User: The target is a phage tail assembly protein from Pseudomonadaceae: MAEPLSFTLKFPFKNAAGDTISKLPIKRLKRKDISAAQTHTKDEAAMEDILVAKLLGITIEDLVEFDIADSKLATEVLREMANGGDLAAVLGRGAVAGAEAAAV

The starting nanobody, numbered sequentially: QVQLVESGGGLVQAGGSLRLSCGASGTILSEYSVGWYRQASGKQRELVASILISGILNYADSVKGRFTISRDNAKNTVYLQMNSLKPEDTAVYYCKALNRFSGSSEEYWGQGTQVTVSS

The two are predicted to dock like this:
């Protein structure tokens, strides 16, 4: 049985509610999710935060506590998801230090 | 130091087309959300189109179907293709780049390029 894809934080933390944020199941976004975010705000930063938080199933309050490296990787996941790309590959690069990509 | 330079503005007849370019030095634009804004004389600056870091596109309702934003990473450039231009599109067009991962709330603006659409 294949496990759902998960986003593993490189720098886990404990949120204000006392929950440890370290591994989050990834939810694929639908066209409705994109449209809702675009209707909600025209602020580029806020829109991306909404979509990243939604794909990780967390609040904006938790997302803003991410290490910048984790925040960057989460945005890459959104980009690959939007392009129909290979999420497992993106998650493997971020989750495994030293993994070699074939990119030049 | 990041600098944005717009080009491609000019005078065009209604119904015509222009392609604006936003080139950057001192950074890689693919790591930014990039937006085109415009300001007509005496009016507030308004968003025209944007391309997020994720590649998601936004357009103002007034330009949907006529304008297309795109990114060419090889040239480190973001474009605004403007078709079916109307006199109401007359404005100074500005490029804005926002990088939330490099010191958060960092945003950069170009000097602007004038677009004039004659009837």
């Amino acid at each position: 049985m294949a496990e759902p894809l998960s986003f593993t934080l490189k720098f886990p933390f404990k949120n204000a509610a006392g929950d440890t944020i370290s591994k989050l199941p990834i939810k694929r976004l639908k066209r409705k999710d994109i449209s809702a975010a675009q209707t909600h705000t025209k602020d580029e930063a806020a829109m991306e935060d909404i979509l990243v938080a939604k794909l990780l199933g967390i609040t904006i309050e938790d997302l803003v506590e991410f290490d910048i490296a984790d925040s960057k990787l989460a945005t890459e996941v959104l980009r690959e998801m939007a392009n129909g790309g290979d999420l497992a590959a993106v998650l493997g690069r971020g989750a495994v230090a030293g993994a070699e990509a074939a990119a030049v | 130091q990041v600098q944005l330079v717009e080009s491609g503005g000019g005078l065009v007849q209604a119904g015509g087309s222009l392609r604006l370019s936003c080139g950057a030095s001192g950074t890689i634009l693919s790591e930014y959300s990039v937006g085109w804004y415009r300001q007509a004389s005496g009016k507030q600056r308004e968003l025209v189109a944007s391309i997020l870091i994720s590649g998601i596109l936004n357009y103002a309702d007034s330009v949907k179907g006529r304008f297309t934003i795109s990114r060419d990473n090889a040239k480190n450039t973001v474009y605004l293709q403007m078709n079916s231009l109307k006199p109401e599109d007359t404005a100074v067009y500005y490029c804005k780049a926002l990088n939330r991962f490099s010191g958060s709330s960092e945003e950069y603006w170009g000097q602007g390029t004038q677009v004039t659409v004659s009837s």

Model: Every structure and binding change described here comes from a model's assessment of predicted interfaces, not from measurement.

User: What happens with alanine in place of the nanobody's Phe101?

Model: The calculation disfavors it. In CDR3, Phe101 rests against the target's Ser71, Lys72 and Thr75, and with alanine the binder has no reliable placement. A methyl group probably cannot cover the helical surface that the ring does. The starting design remains the incumbent.

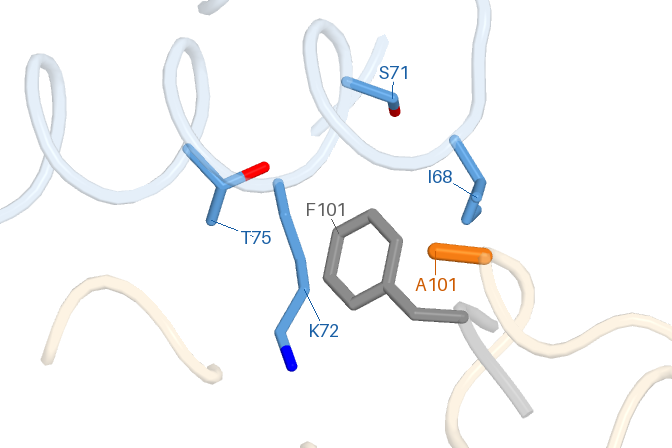
Alanine in place of Phe101, overlaid on the earlier pose near Ile68, Ser71, Lys72 and Thr75, with the old side chain gray, the new orange and target residues blue. These views use one predicted model apiece and draw its polar contacts as dashes; the description keeps to bonds found in a majority of the models.

User: And leucine in place of Ile53, with arginine in place of Ser54?

Model: That pair is disfavored and set aside. Both CDR2 residues hydrogen-bond to the target's Glu48 through their backbones. Ile53 also touches Thr75, while Ser54 adds a side-chain bond to Glu48 and nestles against Leu78 and Arg79. The variant's pose is uncertain; arginine may be too bulky, though leucine could also be responsible.

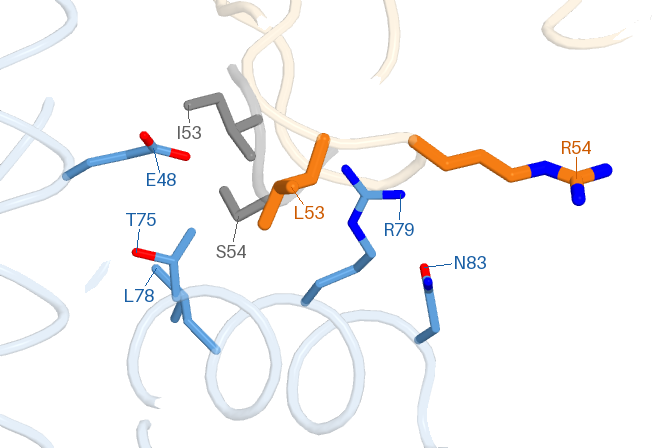
Leucine at 53 and arginine at 54, overlaid on the earlier pose near the target's Glu48, Thr75, Leu78 and Arg79.

User: What about phenylalanine in place of Arg100?

Model: This change is disfavored, so arginine stays. From CDR3 it lies against the target's Ala45 and forms salt bridges with Glu48 and Asp49. Phenylalanine yields no dependable complex, plausibly because an uncharged ring cannot pair with those acids.

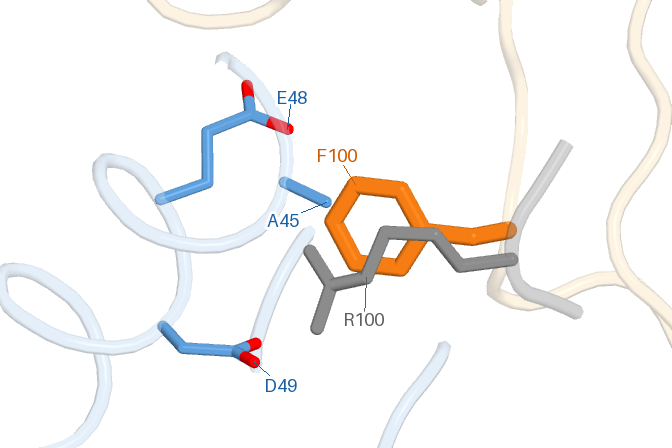
Phenylalanine in place of Arg100, with the target's Ala45, Glu48 and Asp49.

User: Aspartate in place of Gly55, and threonine in place of Leu57?

Model: The calculation strongly favors this pair, which becomes the incumbent. Gly55 in CDR2 has no lasting contact, whereas aspartate leans on the target's Arg79 and hydrogen-bonds to Asn83. Threonine preserves the backbone bond from position 57 to the target's Gln38. Meanwhile the target's Thr75 gains a hydrogen bond from the binder's Arg100 and loses contact with Phe101. An acid beside Arg79 is an appealing explanation, but neither change is tested alone.

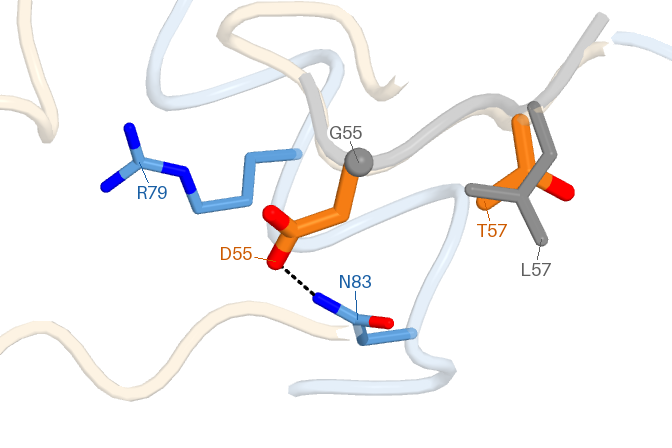
Aspartate at 55 and threonine at 57, with the target's Arg79 and Asn83.

User: How about leucine in place of Ser54, with glutamate in place of Asp55?

Model: They are strongly disfavored, and the incumbent stands. The model cannot settle on a binding arrangement. Leucine lacks the hydroxyl that Ser54 offers the target's Glu48, and glutamate, although still acidic, may overreach Asp55's position beside Arg79 and Asn83.

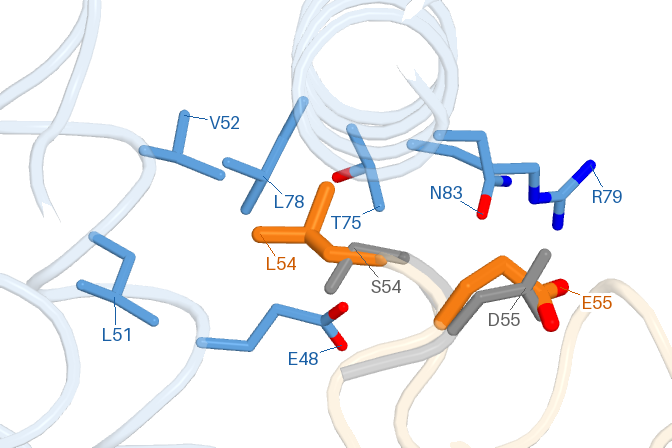
Leucine at 54 and glutamate at 55, overlaid on the earlier pose near the target's Glu48, Leu78, Arg79 and Asn83.

User: Valine in place of Ser50, and arginine in place of Ile56?

Model: Heavily disfavored by the calculation, this pair is dropped. In CDR2, Ser50 sits against the target's Glu44, and Ile56 covers its Ile34 and Leu78. The variant cannot be placed with confidence. A charge on that hydrophobic patch is a likely cost, as is a nonpolar valine beside the acid.

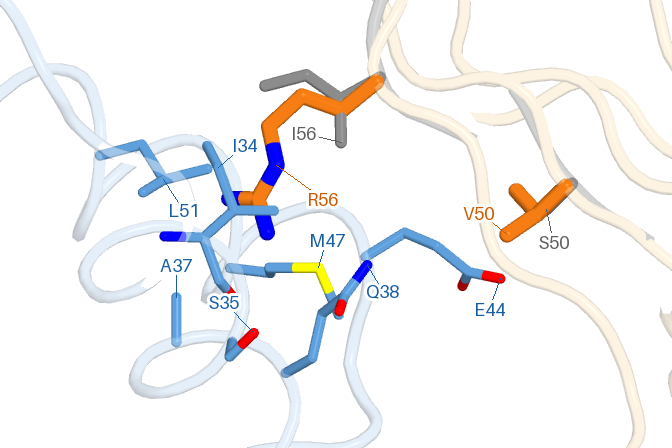
Valine at 50 and arginine at 56, overlaid on the earlier pose near the target's Ile34, Gln38, Glu44 and Met47.

User: Tyrosine in place of Leu52, with histidine in place of Phe101?

Model: The pair is strongly disfavored and is not kept. Leu52 in CDR2 fits against the target's Glu44, Met47 and Glu48, while Phe101 now contacts Ile68, Ser71 and Lys72. No trustworthy pose emerges. Tyrosine may crowd the first site, and the smaller, more polar histidine may cover the second poorly.

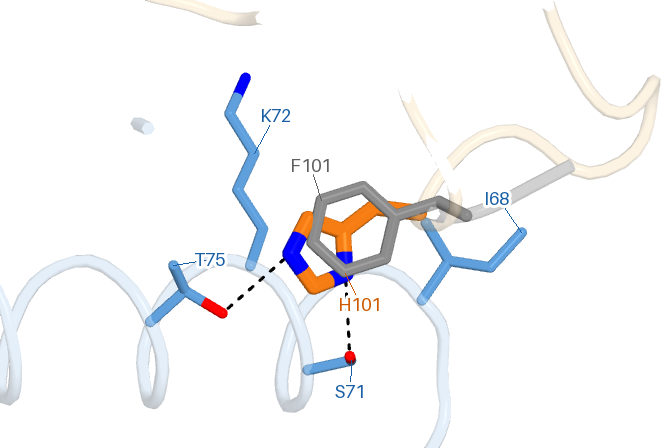
Histidine in place of Phe101, with the target's Ile68, Ser71, Lys72 and Thr75.

User: What of histidine in place of Leu52, and asparagine in place of Ser54?

Model: The calculation disfavors them by a wide margin, leaving the incumbent unchanged. The binder's position becomes unclear. Histidine puts a polar ring where leucine meets the target's Met47, and asparagine, though able to hydrogen-bond, may not fit serine's space among Glu48, Leu78 and Arg79.

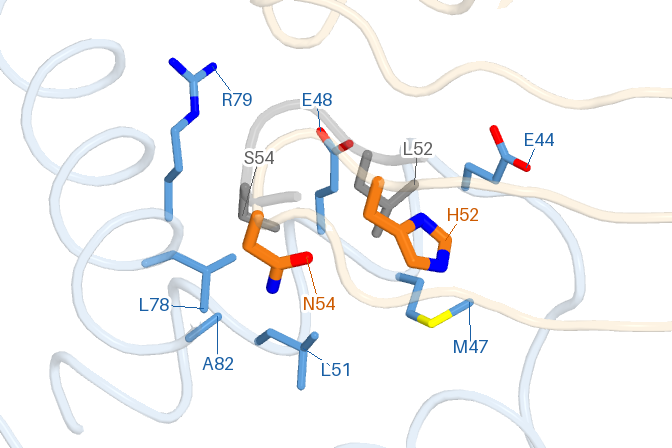
Histidine at 52 and asparagine at 54, with the target's Glu44, Met47, Glu48, Leu78 and Arg79.

User: Histidine in place of both Ile53 and Asn58?

Model: This is strongly disfavored and discarded. In the incumbent's CDR2, Ile53 touches the target's Thr75 and makes backbone bonds to Glu48 and Arg79; Asn58 hydrogen-bonds to Gln38 and rests on Met47. The variant has no well-defined pose. Either ring could disturb the loop's close fit.

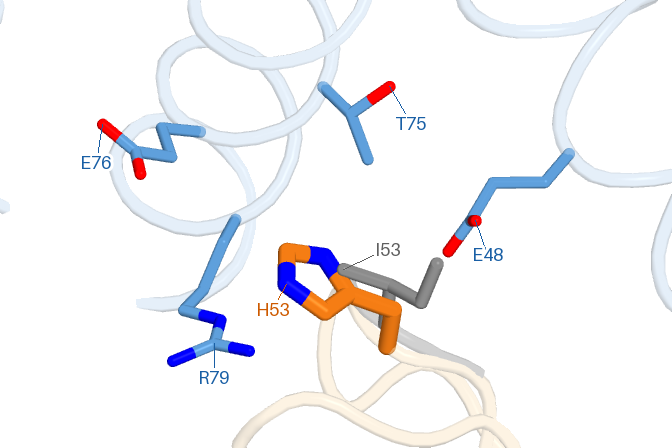
Histidine in place of Ile53, with the target's Glu48, Thr75, Glu76 and Arg79.

User: Glycine in place of Ser30, with lysine in place of Leu52?

Model: These are sharply disfavored, so both original residues stay. Ser30 in CDR1 bonds through its backbone to the target's Arg79, and glycine might loosen that loop. Lysine might seem suited to the target's Glu44 and Glu48, yet no reliable complex results. Leucine's nonpolar fit against Met47 may matter more than added charge.

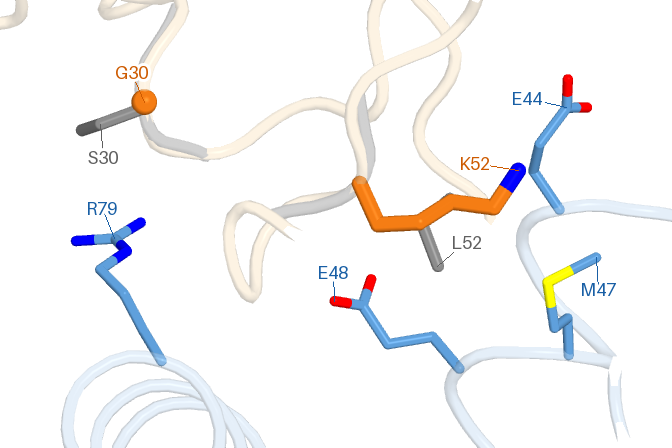
Glycine at 30 and lysine at 52, overlaid on the earlier pose near the target's Glu44, Met47, Glu48 and Arg79.

User: Lysine in place of Arg100, and glycine in place of Ser105?

Model: The calculation favors this pair, making it the incumbent. Lysine retains the salt bridges to the target's Glu48 and Asp49, the hydrogen bond to Thr75 and the contact with Ala45. Close packing against Glu48 passes from position 100 to the binder's Ser54. Position 105, in CDR3, has no persistent contact either way. Positive charge at 100 appears sufficient, but the contacts don't explain the gain.

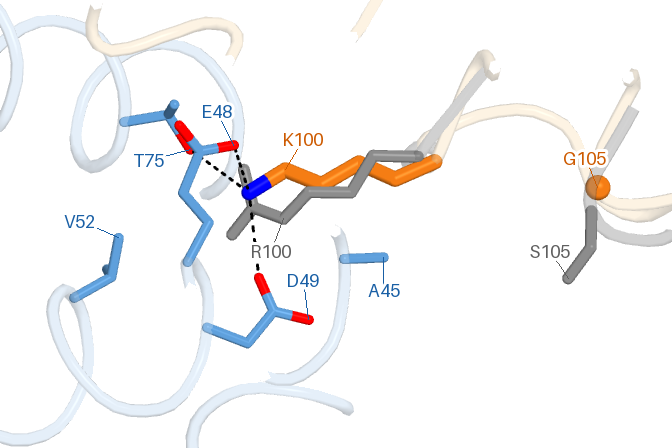
Lysine at 100 and glycine at 105, with the target's Ala45, Glu48, Asp49 and Thr75.

User: What does leucine in place of Tyr32 do?

Model: It is favored and carried forward. Neither residue at this CDR1 position steadily touches the target, and the only contact difference is that the binder's Ser54 stops packing against the target's Glu48. The benefit may be indirect, perhaps through loop shape.

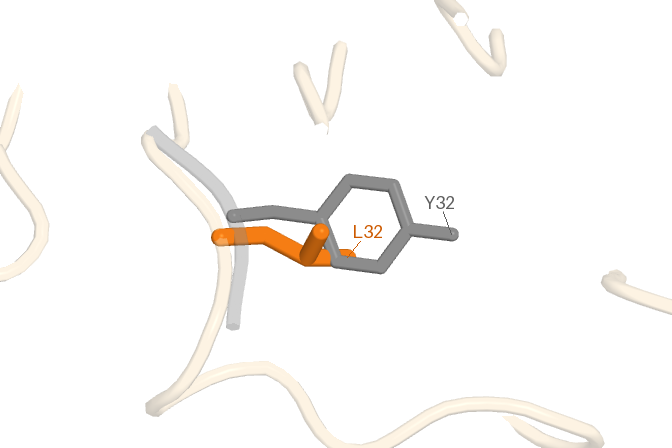
Leucine in place of Tyr32, with no target residue near enough to draw.

User: Threonine in place of Ile28, with histidine in place of Leu98?

Model: The calculation disfavors them, and the incumbent holds. Position 28 in CDR1 makes no stable contact, and position 98 in CDR3 only grazes the target's Ala45, before and after. The differences appear in CDR2: Ser54 regains its packing against the target's Glu48, but Ile56 leaves Ile34 and Leu78, and Thr57 loses its backbone bond to Gln38. The replaced hydrophobic residues may help position the loops.

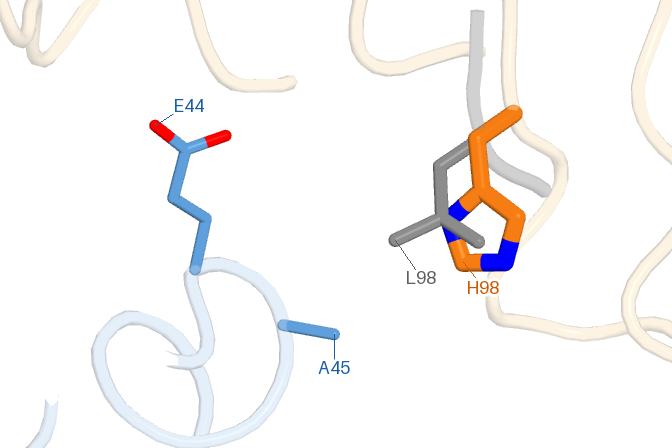
Histidine in place of Leu98, with the target's Glu44 and Ala45.

User: Isoleucine in place of Ser33, and arginine in place of Lys100?

Model: Together they are favored, giving a new incumbent. Ser33 in CDR1 only brushes the target's Glu44, while isoleucine settles against Glu44 and Ala45. Arginine keeps lysine's interactions and packs against the target's Glu48 again. Fuller coverage of this helix could explain the gain, though the changes cannot be credited separately.

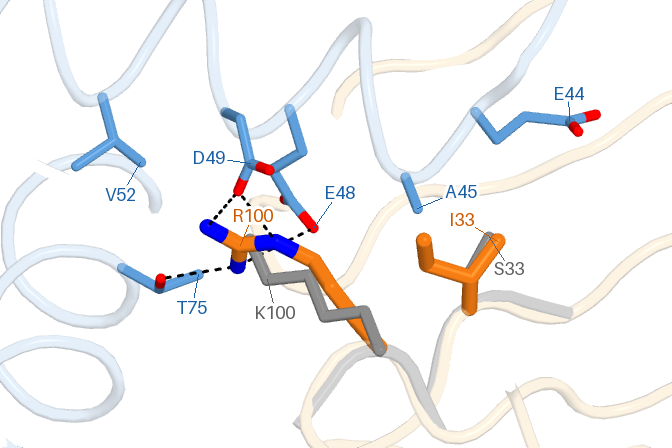
Isoleucine at 33 and arginine at 100, with the target's Glu44, Ala45, Glu48, Asp49 and Thr75.

User: Valine in place of both Leu52 and Asn58?

Model: That is strongly disfavored and not adopted. Val52 still reaches the target's Glu44, Met47 and Glu48. Val58 keeps Met47 but cannot make asparagine's hydrogen bond to Gln38. The binder's Arg100 also shifts, gaining a bond to the target's Ala45 backbone while losing its Thr75 bond and Glu48 packing. The lost polar contacts probably contribute, and the shorter residue at 52 may fit less snugly.

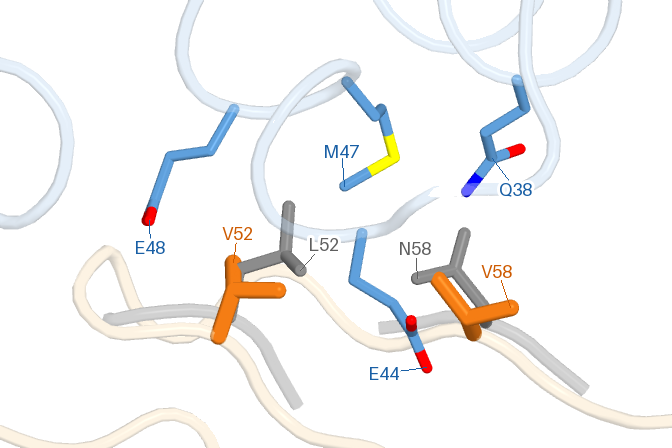
Valines at 52 and 58, with the target's Gln38, Glu44, Met47 and Glu48.

User: Leucine in place of Ile53, with phenylalanine in place of Arg100?

Model: The calculation strongly disfavors the pair, and finds no secure pose. Phenylalanine cannot supply arginine's salt bridges to the target's Glu48 and Asp49 or its bond to Thr75, and is already disfavored alone in an earlier step. Leucine's different branching might also disturb Ile53's backbone bonds to Glu48 and Arg79. The incumbent stays.

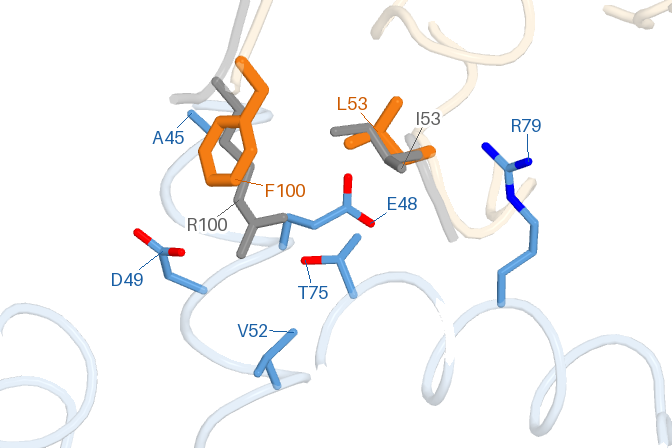
Leucine at 53 and phenylalanine at 100, with the target's Glu48, Asp49, Thr75 and Arg79.

User: Which design comes out best, and what does this target want?

Model: The best carries leucine in place of Tyr32, isoleucine in place of Ser33, aspartate in place of Gly55, threonine in place of Leu57 and glycine in place of Ser105. The calculation strongly favors it over the start, and its interface is confidently predicted.

Its sequence: QVQLVESGGGLVQAGGSLRLSCGASGTILSELIVGWYRQASGKQRELVASILISDITNYADSVKGRFTISRDNAKNTVYLQMNSLKPEDTAVYYCKALNRFSGSGEEYWGQGTQVTVSS

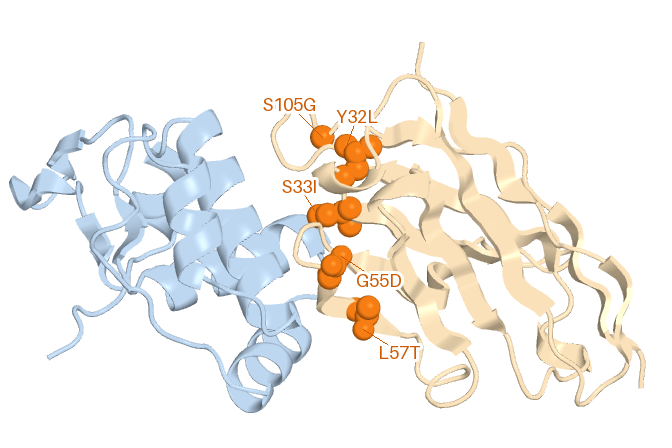
The whole final complex, with the target pale blue, the binder pale orange and side chains that differ from the start as orange spheres.

The predictions favor a binder whose CDR2 closely fits the target's helices. That means small Ser50 and Ser54 hydrogen-bonding to the target's Glu44 and Glu48, aliphatic Leu52, Ile53 and Ile56 against its Met47, Thr75, Ile34 and Leu78, and the amide of Asn58 toward its Gln38. The largest gain comes with a short acid at 55, facing the target's Arg79 and Asn83, together with threonine at 57.

In CDR3, they favor arginine or lysine at 100 for the target's Glu48 and Asp49, and phenylalanine at 101 against its Ser71 and Lys72. In CDR1, they favor leucine at 32 and support isoleucine at 33, over the target's Glu44 and Ala45.

The clearest things to avoid are an uncharged ring at 100 and a tiny side chain at 101. Enlarging Ser54, replacing Leu52, Ile53 or Asn58, putting a charge at 56 and making 28 and 98 polar are also disfavored, though that evidence comes only from paired changes.